Designing a minibinder against a bacterial Alr4036 family FMN-binding protein

A lone tryptophan, set in a loop between two lysines, marks this site on a bacterial pyridoxamine 5'-phosphate oxidase Alr4036 family FMN-binding domain-containing protein. The binder has 66 residues and three helices. All structures and binding effects here come from computation, not from experiment.

Target sequence: MKNSFSHPDHFIAFIHSIFELRNSQKNHWLKTGVFATTSEKGVPSARMVVVRGVNEKLAIEIHTDSRSNKVLDLQKNPQVEILFYDPLTEIQLKCFGVAKIIHTGPLADAAWEKVPESSKKQYTSLLAPGTVIENTAAVEYRSISHFCIITLETQGIEYLKLGNPHQRIRWSLKNGVGILENLVP

Starting binder: MNYGNWEGMTKEEQREYARQQAEEISQERQEMIKQGEGSPFELFAASFDDDDDDEYDEFLDSFFPN

Predicted starting complex, target first:
Amino acid sequence: MKNSFSHPDHFIAFIHSIFELRNSQKNHWLKTGVFATTSEKGVPSARMVVVRGVNEKLAIEIHTDSRSNKVLDLQKNPQVEILFYDPLTEIQLKCFGVAKIIHTGPLADAAWEKVPESSKKQYTSLLAPGTVIENTAAVEYRSISHFCIITLETQGIEYLKLGNPHQRIRWSLKNGVGILENLVP
Amino acid sequence: MNYGNWEGMTKEEQREYARQQAEEISQERQEMIKQGEGSPFELFAASFDDDDDDEYDEFLDSFFPN
């Protein structure tokens, strides 16, 4: 571990730098990830999401429909994880923590105004995402937007880089203090 | 870099060191893409110009719906 990251702040600065490359590289592997949620009954569910922003605390912003299953899950169980994998560099990054939902108010309105016009339709289907329909041509759209923001407040990160040797590293918050641990891969 | 003491660096040196580590990974990835390595998705994503922020975001929106 000492040969790669000798300090928790070193690791966090490295992770920040990787995320910031999303701003200049369209094909960056951290643009999309698998967002995992758990229902009230403990049933796991996962889907791909687009990472819309990452702040200085590594809070991750995604956009969705307020009626979606991921939002229903979060209302009952806010513990979540987003997983990223790049097969080219063979790096897996996992960010986990607590999600918050922002459906209405000035932050949601501002983000909605920035959504490309061609993309706004996705948030206006008459029926919620996941509703059973006869065929895809039957999807109806209205003017009401169900746009909402999910913010993952990152409380931990796992980094796995395949190599010789493999590196598996966990950063986590313990009473507000970052700690860094080497893990068996 | 192994003798480099993170705590002994200035804040500016710390930022640059971490940035360079991230850039090395990025450069490896971009070279692989240039050589045609990657899935069809990665190669297609690489075809978007950096100036076309809205176009790629619209692509991602259509590919990963709610």

Each trial makes swaps in the parent sequence, the best binder so far, and is compared with it. The parent changes only when swaps are carried forward.

Trial 1. Are E37P and E42D expected to increase affinity for the target? Result: No; a decrease is expected. In helix 2, binder E42 lies against target P87, despite the like charge of target D86 nearby. The shorter aspartate only grazes target N27, and the loop proline loses a faint touch on target L88. Binder E28 gains a salt bridge to target K161, apparently too little to compensate.

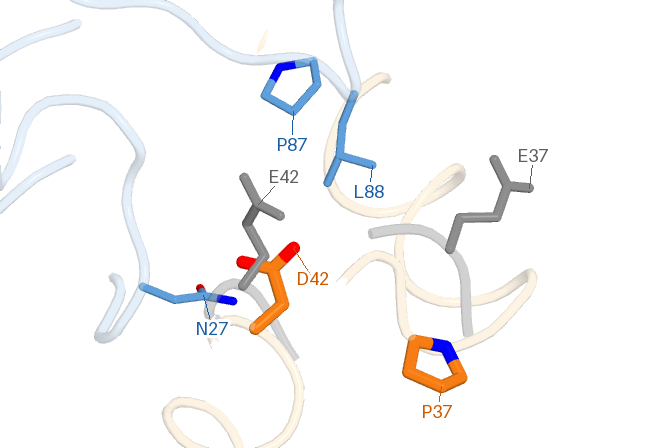
E42D and E37P near target N27, P87 and L88, with old side chains gray, new ones orange and target residues blue. Throughout, dashed lines are the polar contacts of just the one model drawn; the text follows the consensus of the predictions, so the two can differ.

Trial 2. Will the target be bound less tightly after D52L and D61H? Result: Yes, less tightly, by prediction. In helix 3, binder D61 forms a salt bridge with target R52 and a hydrogen bond with target S119. Histidine still hydrogen-bonds to the arginine but lacks the negative charge, a likely cost. Loop position 52 skims target K26 either way.

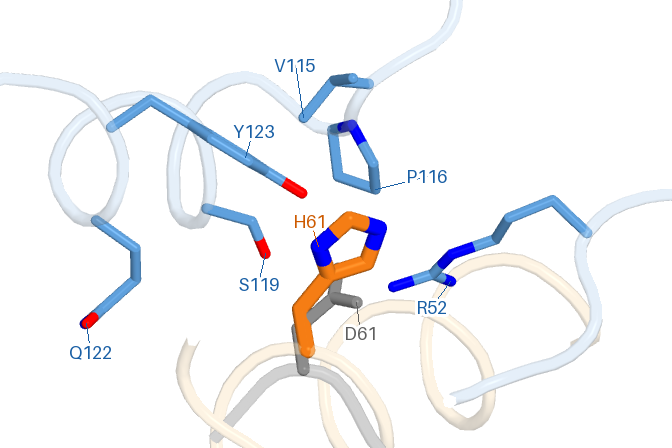
D61H with target R52, S119, Q122 and Y123.

Trial 3. Is it true that A45Y and D50Q would leave binding unaffected? Result: No, predicted binding drops. The small binder A45 in helix 2 rests against target N27, whereas tyrosine hardly meets it, perhaps being too bulky to settle there. Binder Q50 adds a hydrogen bond to the backbone of target K26 but removes an acid near that lysine.

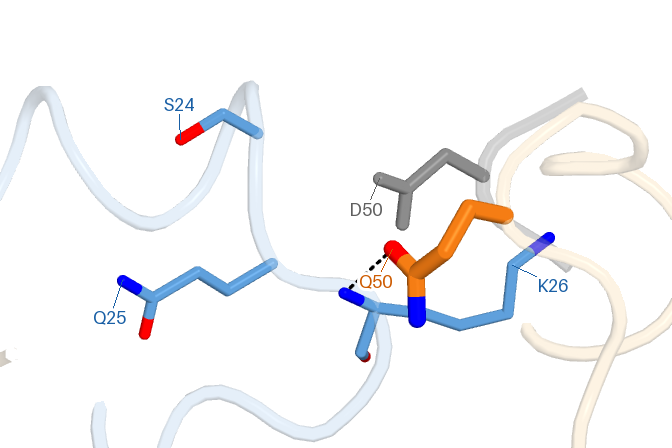
D50Q with target S24, Q25 and K26.

Trial 4. Are R29L, F48Y, D52N and Y56F expected to raise affinity? Result: No; a large decrease is expected. The model cannot place this binder reliably. In the parent, R29 of helix 1 forms a salt bridge with target D86, hydrogen-bonds to the target N27 backbone and lies against target W29, L88 and T89. Leucine can make neither polar link, so it is the main suspect, though the other three swaps all border target K26.

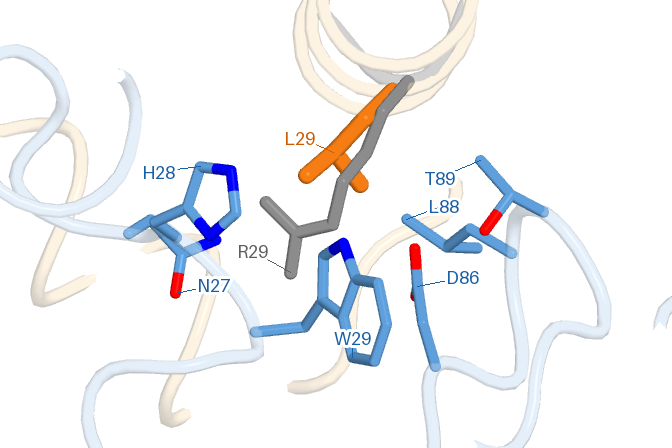
R29L with target N27, W29, D86, L88 and T89.

Trial 5. Will the target be held less tightly after Q21E and M32K? Result: No, more tightly, according to the model. Both sit in helix 1. Binder E21 keeps the hydrogen bond to target H10 and the contact with F14, and now also presses against the histidine. Binder K32 covers target L88 as methionine did, while its amine adds a hydrogen bond to that residue's backbone. Either may help, and both are carried forward.

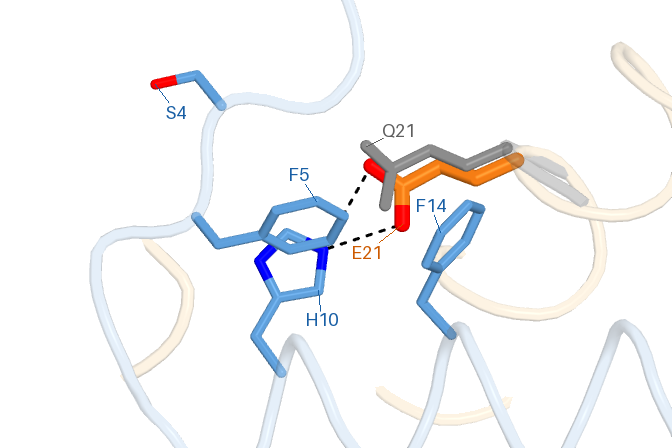
Q21E with target H10 and F14.

Trial 6. Would A18I and L60W leave binding unaffected? Result: No, predicted binding drops sharply. No dependable complex emerges. In the parent, A18 meets target A13, and L60 lies against target K31 and V50. Both swaps add bulk where the surfaces already touch, so crowding is plausible.

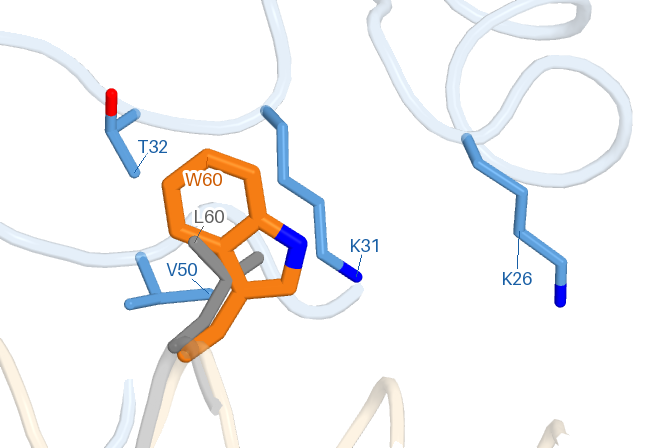
L60W with target K26, K31, T32 and V50.

Trial 7. Are E37D and D52N expected to increase affinity? Result: No; essentially no change is expected. These loop positions only brush target L88 and K26, respectively, before and after. A few neighboring contacts with target K26 and K31 lapse without evident cost, which suggests D52N was not the main problem in trial 4.

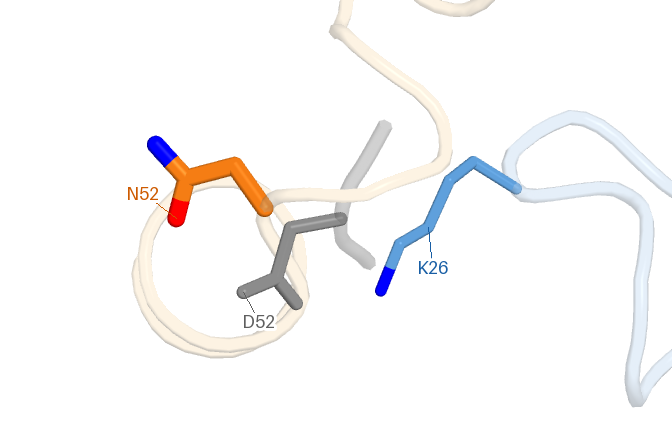
D52N beside target K26.

Trial 8. Will binding be weaker after W6S, A46T and D49Q? Result: Yes, it is predicted to be weaker. The broad ring of binder W6, in the first loop, covers target H7, D9, H10 and A13, while serine reaches only H10. That lost cover is the likeliest cause, since positions 46 and 49 remain marginal contacts.

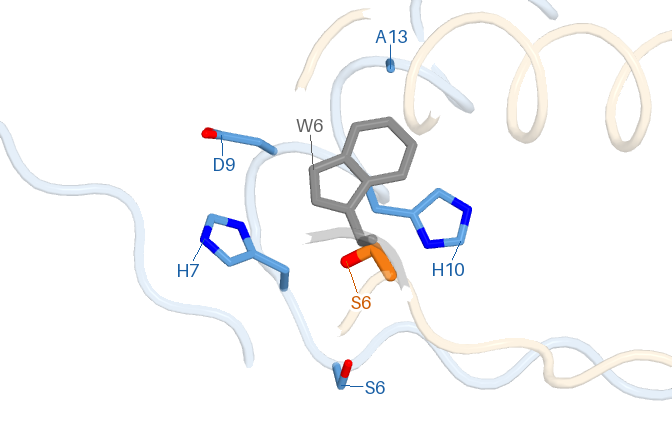
W6S with target H7, D9, H10 and A13.

Trial 9. Is it true that W6Q and F64D would leave binding unaffected? Result: No, computed binding falls steeply. Glutamine at 6 finds no lasting contact. Near the binder's tail, F64 leaves a largely nonpolar patch of target T32, M48 and V50, and the aspartate pairs with target R52 and hydrogen-bonds to Y123 instead. These polar links apparently cannot replace two aromatic rings.

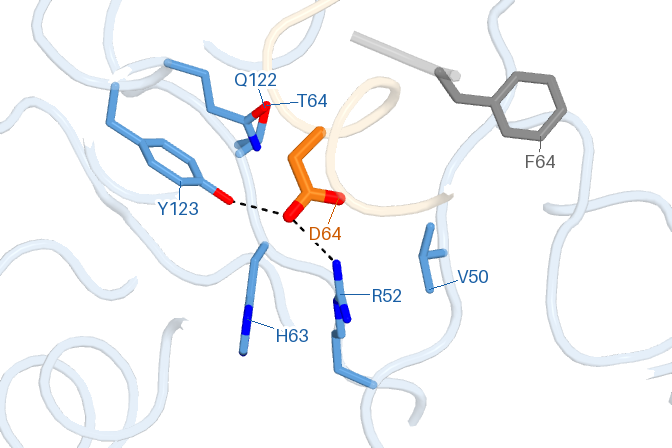
F64D with target V50, R52 and Y123, the old binder laid onto the new pose.

Trial 10. Are G8A, E42I, L43Q and D57Y expected to increase affinity? Result: Yes, an increase is expected. Binder I42 removes a negative charge beside target D86 and lays a nonpolar side chain against P87 and L88. In helix 3, D57 scarcely reaches target K31, whereas tyrosine rests on K31 and V50 and hydrogen-bonds to R22. Positions 8 and 43 make no stable contact. The credit cannot be divided, and all four are carried forward.

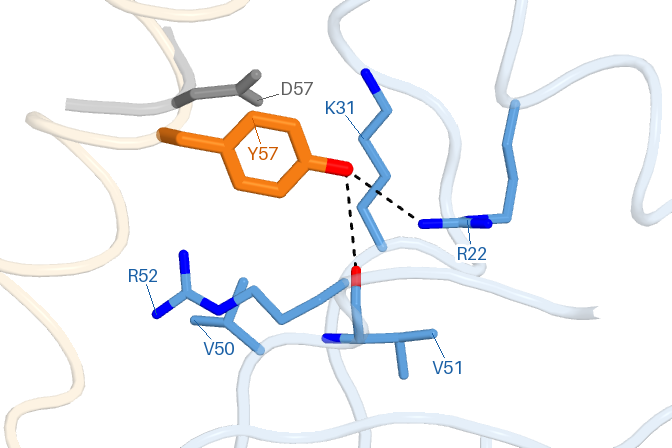
D57Y with target R22, K31 and V50.

Trial 11. Will the target be bound less tightly after Y56L and D61H? Result: Yes, less tightly, in the model. In helix 3, Y56 spans target K26, N27 and K31, but leucine keeps only K26. Histidine at 61 leaves target R52 and S119 for Q122 and Y123. As in trial 2, the missing salt bridge may matter.

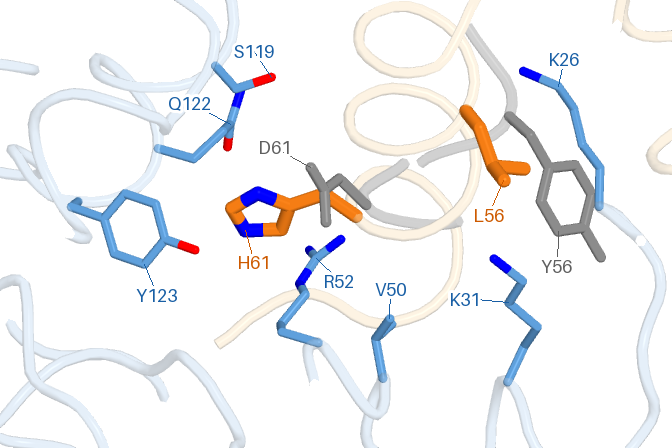
D61H and Y56L with target K26, K31, R52 and S119.

Trial 12. Would A18I, A45L and D49N leave binding unaffected? Result: No, a large drop is predicted. Binder I18 touches target H10 and F14 as well as A13, L45 stays marginal at target N27, and N49 loses a backbone hydrogen bond to target K26. The contacts do not explain so large a loss. A18I also appears in trial 6, hinting that space there is tight.

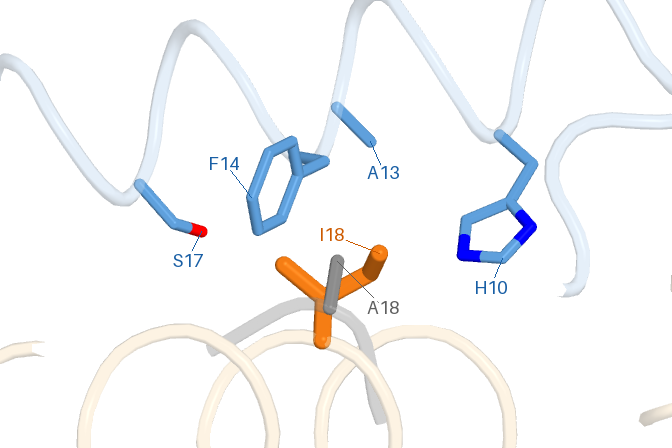
A18I with target H10, A13, F14 and S17.

Trial 13. Are M1N, K32V and D61S expected to raise affinity? Result: No; a large decrease is expected. Binder V32 still meets target L88 but cannot hydrogen-bond to its backbone. The neutral S61 gives up both the salt bridge to target R52 and the hydrogen bond to S119. Position 1 stays clear of the target, so the lost polar links are the probable cause.

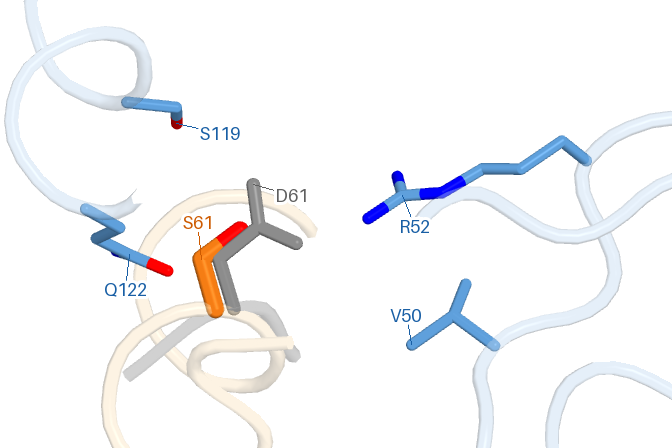
D61S with target V50, R52, S119 and Q122.

Trial 14. Will the target be held less tightly after Q35N, F44K and D54E? Result: No, more tightly, by prediction. In helix 3, the longer E54 reaches target P116, which aspartate does not. Positions 35 and 44 have no regular target contact, though binder R29 gains contacts with target H28 and T89, and binder Q30 a hydrogen bond to target Q25. The benefit may be partly indirect. All three are carried forward.

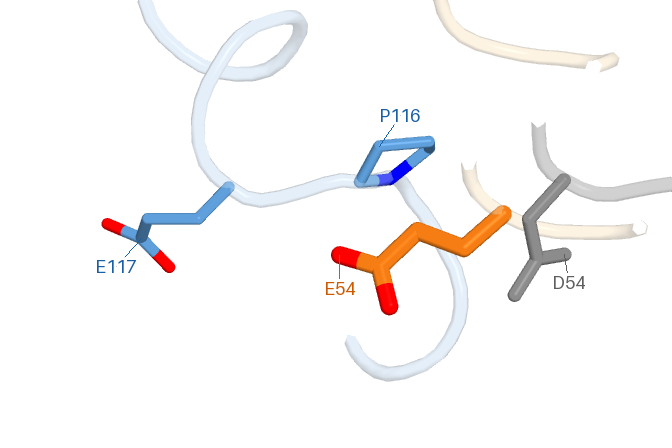
D54E with target P116 and E117.

Trial 15. Is it true that A46G and F48Y would leave binding unaffected? Result: Yes, predicted binding is essentially unaffected. Glycine loosens the contact with target N27, while tyrosine lies along target K26 just as phenylalanine does. Either ring seems to suit the lysine's long carbon chain.

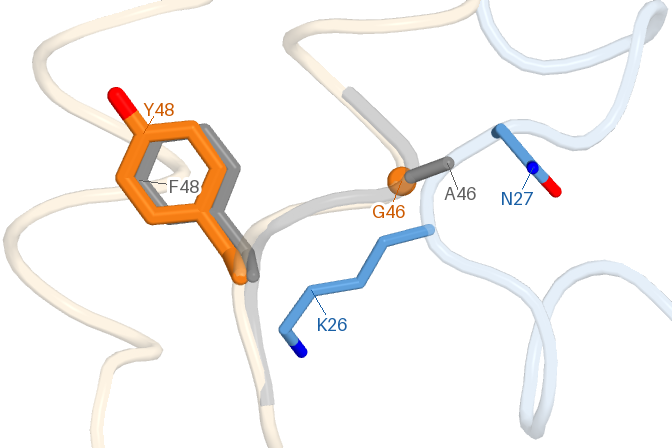
F48Y and A46G with target K26 and N27.

Trial 16. Are E23N and L60Q expected to increase affinity? Result: No; a decrease is expected. Binder position 23 only skims target L21 in either form. Binder Q60 still meets target V50 and adds a hydrogen bond to R52, but a polar amide is probably a poorer partner for valine than leucine is.

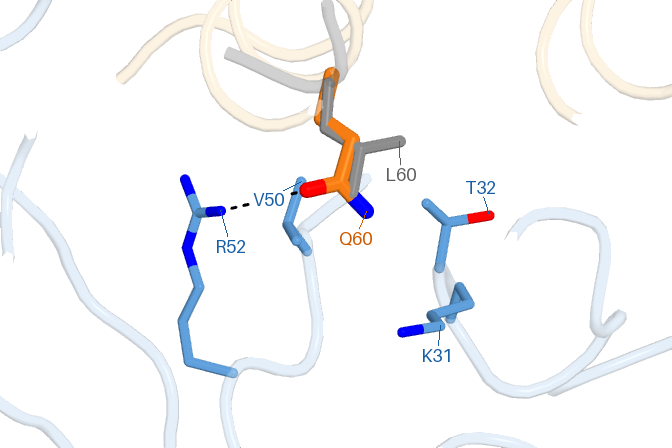
L60Q with target K31, T32, V50 and R52.

Trial 17. Will binding be weaker after K32R, E54L, Y56H and D61G? Result: Yes, it is predicted to be much weaker. Binder R32 preserves the lysine's contacts with target L88. However, L54 leaves target P116, H56 leaves target K26 and K31, and G61 has no side chain for target R52 or S119. Helix 3 thus loses several holds at once, the likely explanation.

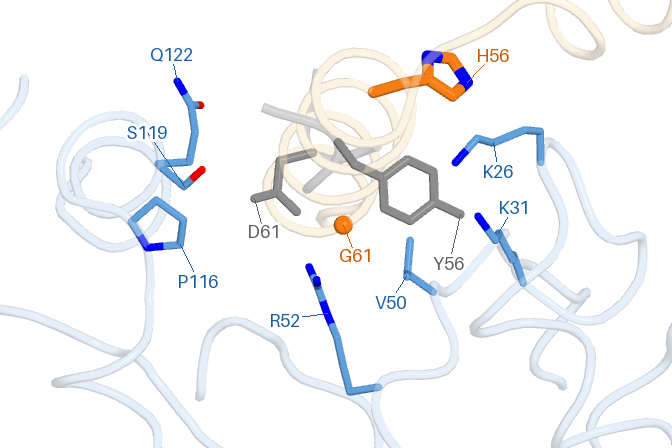
D61G and Y56H with target K26, K31, R52 and S119.

Trial 18. Would E24F, S26N, A46Y and P65L leave binding unaffected? Result: No, computed binding drops sharply. Binder F24 gains target M1, N26 keeps serine's hydrogen bond to target Q25 and adds L21, and L65 gains target Q122 and Y123. Meanwhile Y46 slips from target N27, and binder I33, F48 and N66 each lose a contact. Added bulk or the loss of a rigid proline may unsettle the fit, but the contacts leave the cause unclear.

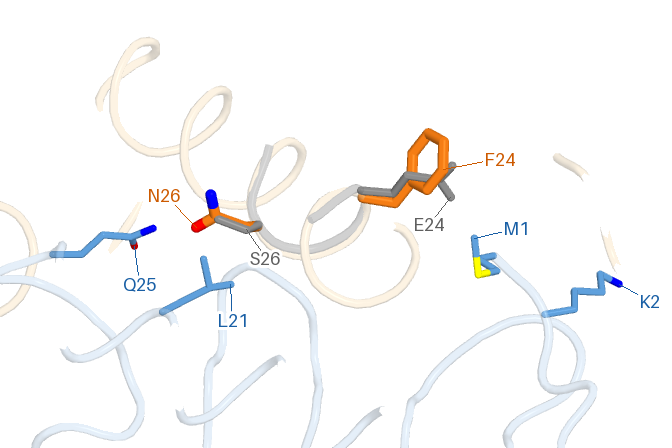
S26N and E24F with target M1, L21 and Q25.

The best design comes from trial 14 and combines G8A, Q21E, M32K, Q35N, E42I, L43Q, F44K, D54E and D57Y. It is predicted to bind far better than the start, with a confidently modelled interface.

Final binder: MNYGNWEAMTKEEQREYARQEAEEISQERQEKIKNGEGSPFIQKAASFDDDDDEEYYEFLDSFFPN

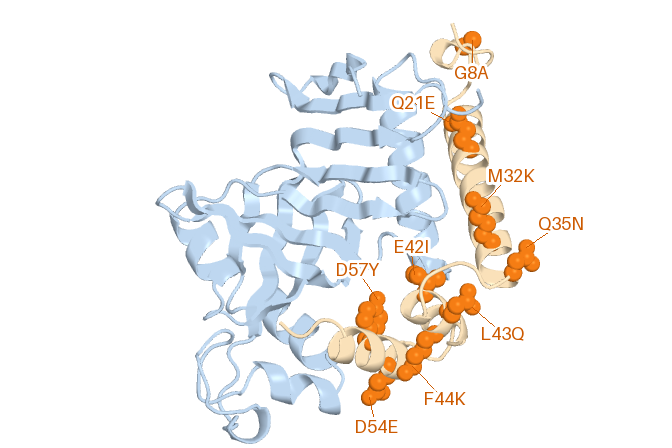
The final complex, with the target pale blue, the binder pale orange and side chains that differ from the start as orange spheres.

What does this target want? Since every trial combines swaps, preferences at single positions are inferences. The predictions favor two charge pairs: binder R29 with target D86, and binder D61 with target R52. They favor aromatic rings at binder 6, over target H7 to A13; at 56, along target K26 and K31; and at 64, on target T32, M48 and V50, with leucine at 60 also covering V50.

Around these, the favored binder has glutamate at 21 for target H10, a long basic side chain at 32 for the target L88 backbone, and a nonpolar residue at 42 rather than an acid near target D86. It also has E54 and Y57, both against target P116 in the final model.

The predictions discourage removing the acid at binder 61, enlarging the alanines at 18, 45 and 46, and trading nonpolar cover for polar side chains, even when new hydrogen bonds appear.